A leucine in a loop near the C terminus of the target, a phage protein from Gammaproteobacteria, draws side chains from both helices of a 64-residue minibinder. None of these designs has been made or assayed, so every structure and binding effect is computed.

Target: MTEFWVIDTKVKVSPESSYEQDGSEWYYGRSVVPARSVEEAIQLLSRSLKAKHVYIENILAVINYDHQNWNSVDDEQYKTTESYEKSKEKNDVVTAVLASGLYLEAE

Starting binder: SREEEFKRRLSIIRYYLREVEENGPKEGFATYDEKGNLATLFDLILSFLKEFFPDKFKIIKEKN

Here is the predicted structure of the unmutated complex.
């Protein structure tokens, strides 16, 4: 049975990537992945991101979408619920957001 | 103060980032905000960046 996994990642974005870059060493992302298991979800996410020259450095969290209420933590610029609906419609990995980590490196 | 709050939140975020790097992700790491809502490390990071760097915070997009 396919479930939906919300995976938060710390990633490196290669210069070859089509993603805009601001010179940060690290970026932080949230993706929604349809998969039968956590292990499958991570593999599918890694392949999807790698195809865009985005490489996972760390997995920060893996959460079953149905185990949490996402409306209260959603942001006006992105919503996990919307990414879930897109992932469900496409039956595919959807990366909801990538945020620059540049200012986490402050002194 | 705002500077004290900045340092406190950044220290917490850096601590948990180090924890994840050394020990792997926890089972759906979560904490609770003031309203009792679950929040993940990712949520803490984005909230911090939007609060303290609103003009610099950027969700990077694929180029068309």
């Amino acid at each position: 049975m396919t479930e939906f996994w919300v995976i938060d990642t710390k990633v490196k974005v290669s210069p070859e990537s089509s993603y805009e870059q601001d010179g940060s060493e690290w970026y932080y992302g949230r993706s929604v992945v349809p998969a039968r298991s956590v292990e499958e979800a991570i593999q599918l996410l890694s392949r999807s991101l790698k195809a865009k020259h985005v490489y996972i450095e760390n997995i920060l969290a893996v959460i079953n979408y149905d185990h949490q209420n996402w409306n209260s933590v959603d942001d006006e610029q992105y919503k996990t619920t919307e990414s879930y609906e897109k992932s469900k419609e496409k039956n595919d990995v959807v990366t909801a957001v990538l945020a620059s980590g540049l200012y986490l490196e402050a002194e | 103060s705002r500077e004290e709050e900045f340092k406190r939140r950044l220290s917490i975020i850096r601590y948990y980032l180090r924890e994840v790097e050394e020990n792997g992700p926890k089972e759906g790491f979560a904490t609770y905000d003031e309203k009792g809502n679950l929040a993940t490390l990712f949520d803490l990071i984005l909230s911090f960046l939007k609060e303290f760097f609103p003009d610099k915070f950027k969700i990077i997009k694929e180029k068309n």

That leucine is target L104. Nearby, binder F42 rests against target Y28, G29 and R30, and the binder's tail pairs with the target's backbone. All substitutions are in the binder, and each variant is compared with the baseline, the best design so far.

## Variant 1

In A30V + L49F + K61E, A30 has no steady contact, helix 2 residue L49 lies against target Y103 and L104, and K61 pairs its backbone with target E20. Predicted binding is weaker.

F49 adds target G101 and E61 keeps the backbone bond, but binder T40 loses its hydrogen bond to target D8. Repulsion between E61 and target E20 may contribute, though no substitution is isolated.

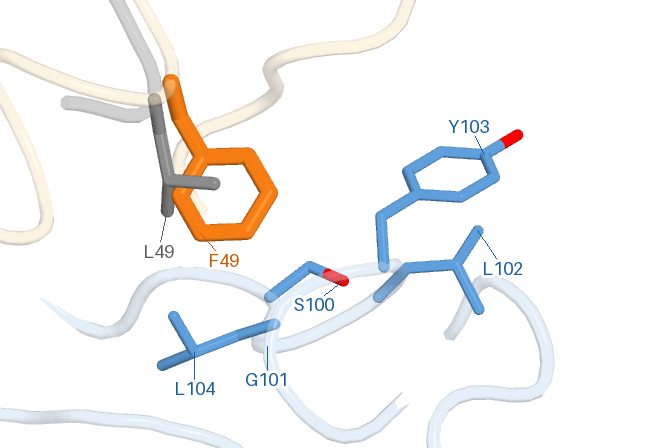
L49F beside target G101, Y103 and L104, with the old side chain gray, the new one orange and target residues blue. The close-ups each come from a single predicted structure, whose polar contacts are dashed; a bond that most other predictions lack is treated as absent in the text.

## Variant 2

F42Y + D43N + I60V alters the ring lying on target Y28, R30, Y78 and V97, the neighboring salt bridge to R30, and a tail residue against target Y19, Y27 and L98. The variant ranks worse.

Y42 loses target V97, N43 offers R30 only a neutral hydrogen bond, and V60 keeps its partners. The lost charge pairing or the added hydroxyl could be responsible.

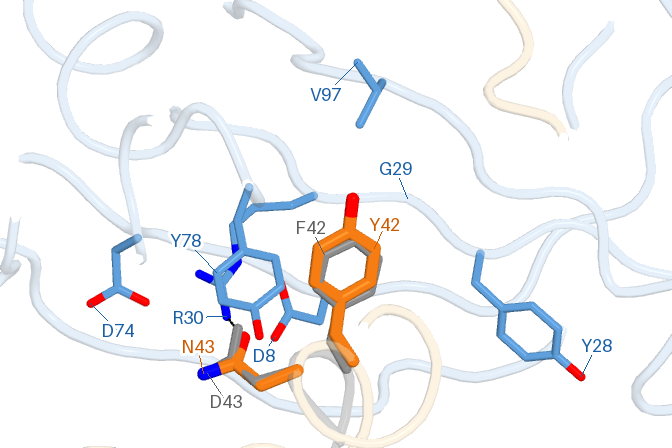
F42Y and D43N among target Y28, R30, Y78 and V97.

## Variant 3

E19A removes a helix 1 glutamate with no steady target contact. By the model, this design is more likely to bind, and it becomes the baseline.

A19 makes no contact either, but binder Y32 gains a hydrogen bond to target Q68, and binder N37 engages target N69 and N71. The benefit seems indirect, perhaps because alanine favors the helix.

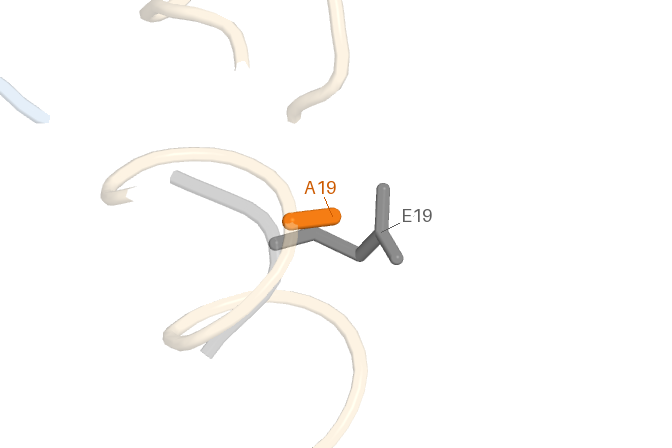
E19A, with no target residue close enough to draw.

## Variant 4

E21K reverses the charge of a helix 1 residue that grazes target N58 in the baseline. The predicted effect is negative.

K21 is equally marginal there, and binder K63 no longer rests on target S18. These small shifts do not clearly explain the result.

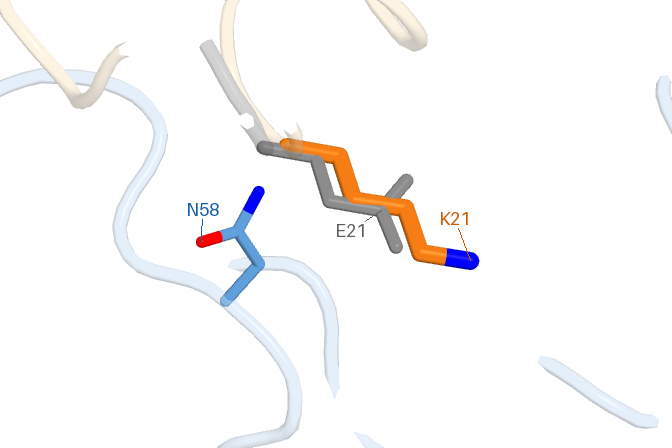
E21K near target N58.

## Variant 5

L17V + L38Y + K50E replaces L17, which touches target L60, and K50, which hydrogen-bonds to target Q77. L38, in strand 2, nestles against target I63, Q68 and W70 and pairs with the N69 backbone. This is expected to be a much weaker binder.

E50 keeps its hydrogen bond, but V17 loses contact, Y38 only skims target Q68, and neighboring bonds to Q68 and N71 disappear. Tyrosine may be too bulky here, although the other substitutions could share the cost.

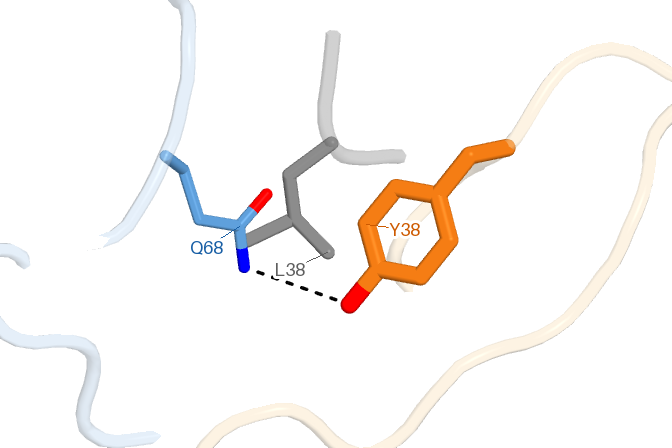
L38Y near target Q68, with the old binder laid onto the new pose.

## Variant 6

K63Q changes a tail lysine that lies along target S18 and E20 and bonds to the S18 backbone. The design is less likely to bind, by the model.

Q63 retains only a faint touch on target S18. Lysine's length and positive charge probably help hold the tail beside the acidic E20.

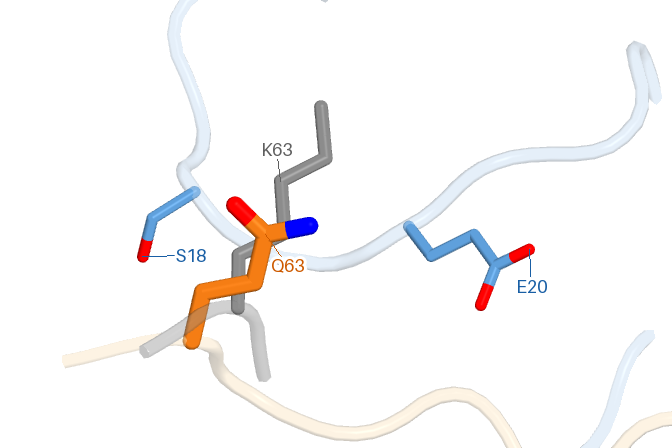
K63Q beside target S18 and E20.

## Variant 7

N37Q + F42V + K58I affects the asparagine bonded to target N71, the ring on target Y28, G29 and R30, and a lysine salt-bridged to target E20. It ranks worse than the baseline.

Q37 loses its hydrogen bond, V42 reaches only target D8, and I58 keeps just the backbone bond to target S100. Valine likely cannot cover the ring's surface, but any of these losses could matter.

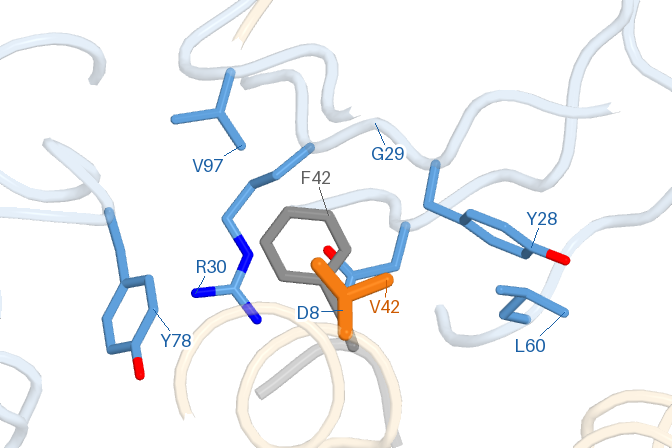
F42V with target D8, Y28, R30 and V97.

## Variant 8

In N37L + T40N + K58N, the old residues hydrogen-bond to target N71 (N37), hydrogen-bond to target D8 and R30 (T40), and form the salt bridge to target E20 (K58). Predicted binding is far weaker.

L37 has no steady contact, N40 merely brushes target Q68, and N58 trades the salt bridge for a hydrogen bond to target D22. Binder L38 also leaves target I63 and Q68, suggesting that strand 2 needs its polar anchors to stay seated.

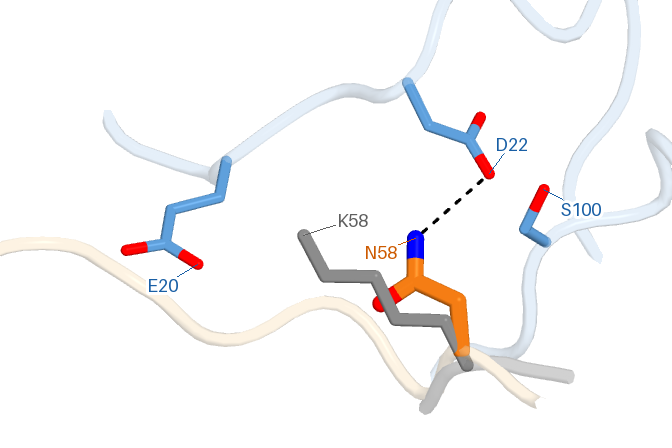
K58N near target E20, D22 and S100.

## Variant 9

L17V, now alone, shortens the helix 1 side chain that meets target L60. A weaker binder is expected.

V17 only grazes target K10. Binder L41 takes up the contact with target L60, while strand 2 loses bonds to target N69 and N71. The smaller, branched side chain may shift the binder's own packing.

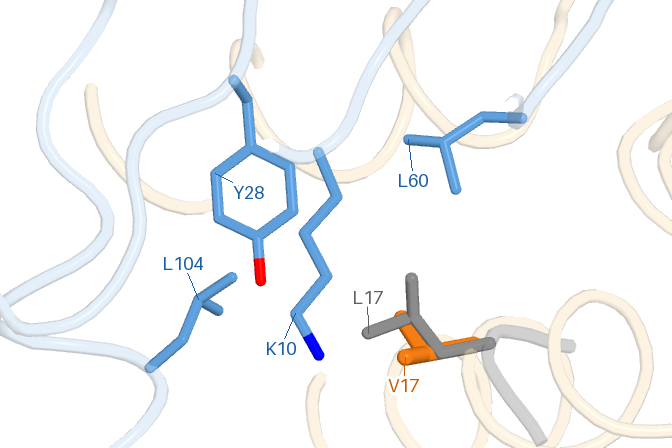
L17V with target K10, Y28, L60 and L104.

## Variant 10

L41F enlarges a helix 2 residue that has no steady target contact in the baseline. The predicted effect is strongly negative.

The model finds no reliable bound arrangement, so new contacts cannot be assigned. Leucine here touches target L60 in some designs, and a ring may crowd either that surface or the binder's core.

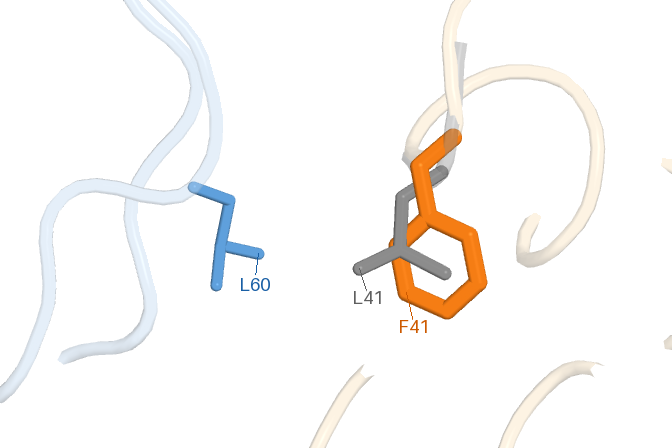
L41F near target L60.

## Variant 11

L38F + K56I + K61E replaces the leucine against target I63, Q68 and W70, a lysine resting on target Y103, and the lysine paired with the target E20 backbone. The variant ranks far worse.

Its placement on the target is uncertain. Both aromatic replacements of L38 accompany large predicted losses, which hints at limited room, but neither is tested alone.

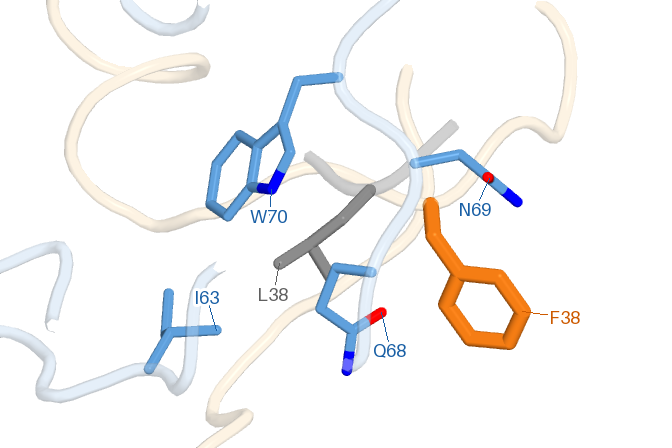
L38F with target I63, Q68, N69 and W70, the variant laid onto the earlier design's pose.

## Variant 12

E21K + Y32R + A39K places positive charges at E21, which grazes target N58, at strand 1 residue Y32, bonded to target Q68, and at A39, which has no steady contact. Predicted binding is stronger, and all three carry into the new baseline.

K21 settles against target N58, R32 hydrogen-bonds to target N69, and K39 lightly touches target D74. Binder F53 gains target L102, though binder L17 and V20 leave target L60. Added positive charge may suit this acidic target. Since E21K alone ranks worse, the gain presumably comes from the other two or from the combination.

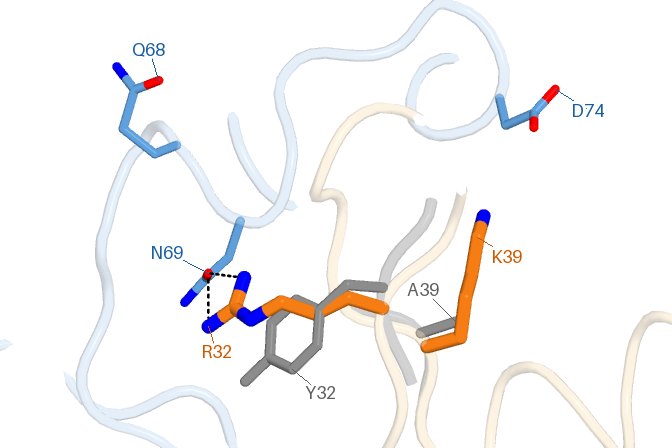
Y32R and A39K near target Q68, N69 and D74.

## Variant 13

I13Y + A19E + L44Q changes I13, which packs against target L104, and two helical positions without steady contacts. The predicted effect is about neutral, and the baseline stays.

Y13 makes little contact with target L104, while E19 and Q44 make no steady contact. Binder L17 now reaches L104 and binder R14 bonds to the target Y103 backbone, possibly compensating.

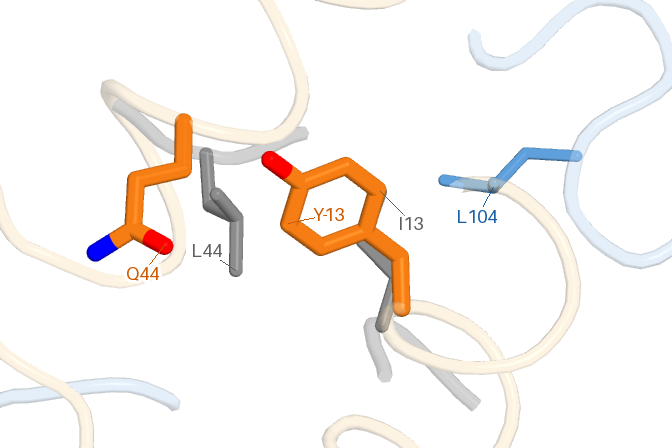
I13Y and L44Q with target L104.

## Variant 14

R14K + K58R + I59V makes conservative changes to the arginine bonded to the target L104 backbone, the lysine paired with target E20, and the isoleucine on target V97 and A99. By the model, binding is less likely.

R58 preserves the salt bridge, but K14 loses its hydrogen bond and V59 loses target A99. Contacts with target G101 and L102 also vanish, so the shorter side chains may loosen the hold on this loop.

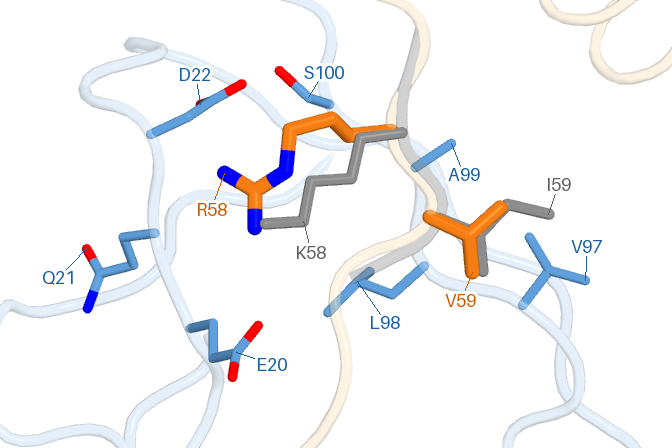
K58R and I59V near target E20, D22, V97 and A99.

## Variant 15

I45M replaces a helix 2 residue touching both target Y28 and L104. The design is expected to be a weaker binder.

M45 keeps both partners, while contacts elsewhere rearrange, with target L60 gained and G101 lost. Flexible methionine may fit less firmly, but the contacts give no clear explanation.

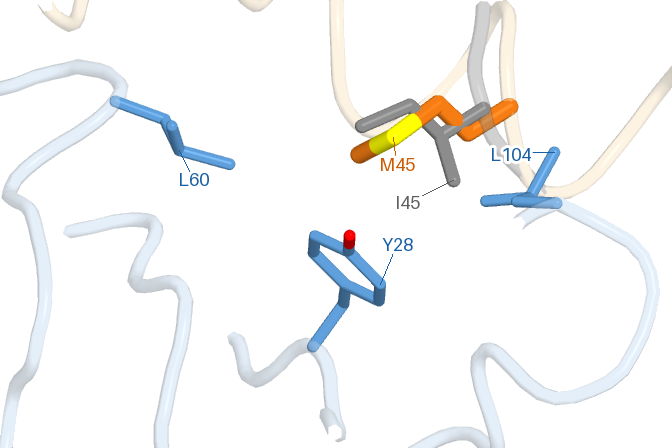
I45M with target Y28, L60 and L104.

## Variant 16

I13Y, by itself, replaces the helix 1 isoleucine against target L104. Predicted binding is much weaker.

Y13 again scarcely meets target L104, and contacts with target G101 and L102 are lost. The ring probably fits poorly, with the accompanying substitutions in variant 13 somehow offsetting the cost.

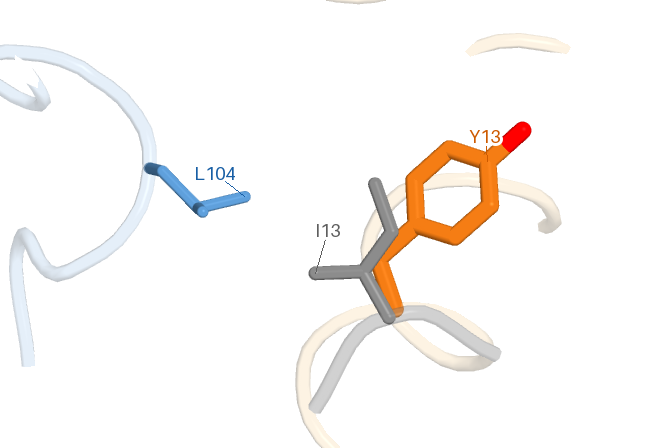
I13Y beside target L104.

## Resulting design

The best design is variant 12, carrying E19A + E21K + Y32R + A39K. It ranks far better than the start, and its interface is predicted with confidence.

Sequence: SREEEFKRRLSIIRYYLRAVKENGPKEGFATRDEKGNLKTLFDLILSFLKEFFPDKFKIIKEKN

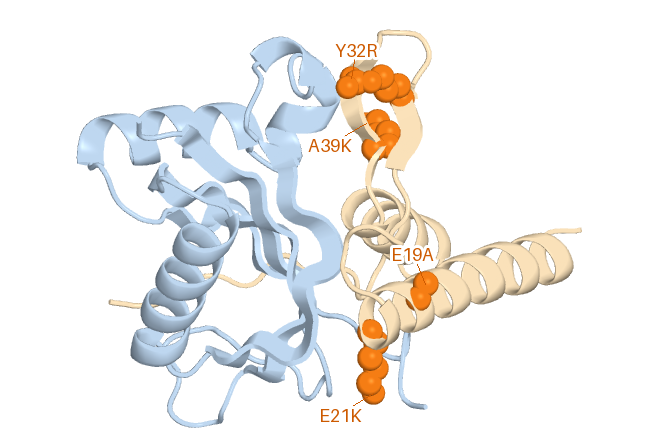
The final complex, with the target pale blue, the binder pale orange and side chains that differ from the start as orange spheres.

## What the target wants

The predictions favor a hydrophobic center, with binder F42 over target Y28, G29, R30 and V97, and binder I13, I45 and F48 around target L104. Leucine is preferred at binder positions 17, 38 and 41. Polar anchors surround this center: binder T40 and D43 to target R30, binder N37 to target N71, and binder R14 to the target L104 backbone. The tail pairs with target S18, E20, L98 and S100, supported by hydrophobic I59 and I60 and positive K58 and K63 on the binder.

Alanine at binder position 19 is favored, as are positive residues at 21, 32 and 39 taken together. The predictions disfavor aromatic rings at 13 and 41, valine at 17, methionine at 45, glutamine at 63 and lysine at 21 on its own. Rings at 38, a small side chain at 42 and removal of the polar anchors also look unfavorable, though that evidence comes only from combined substitutions.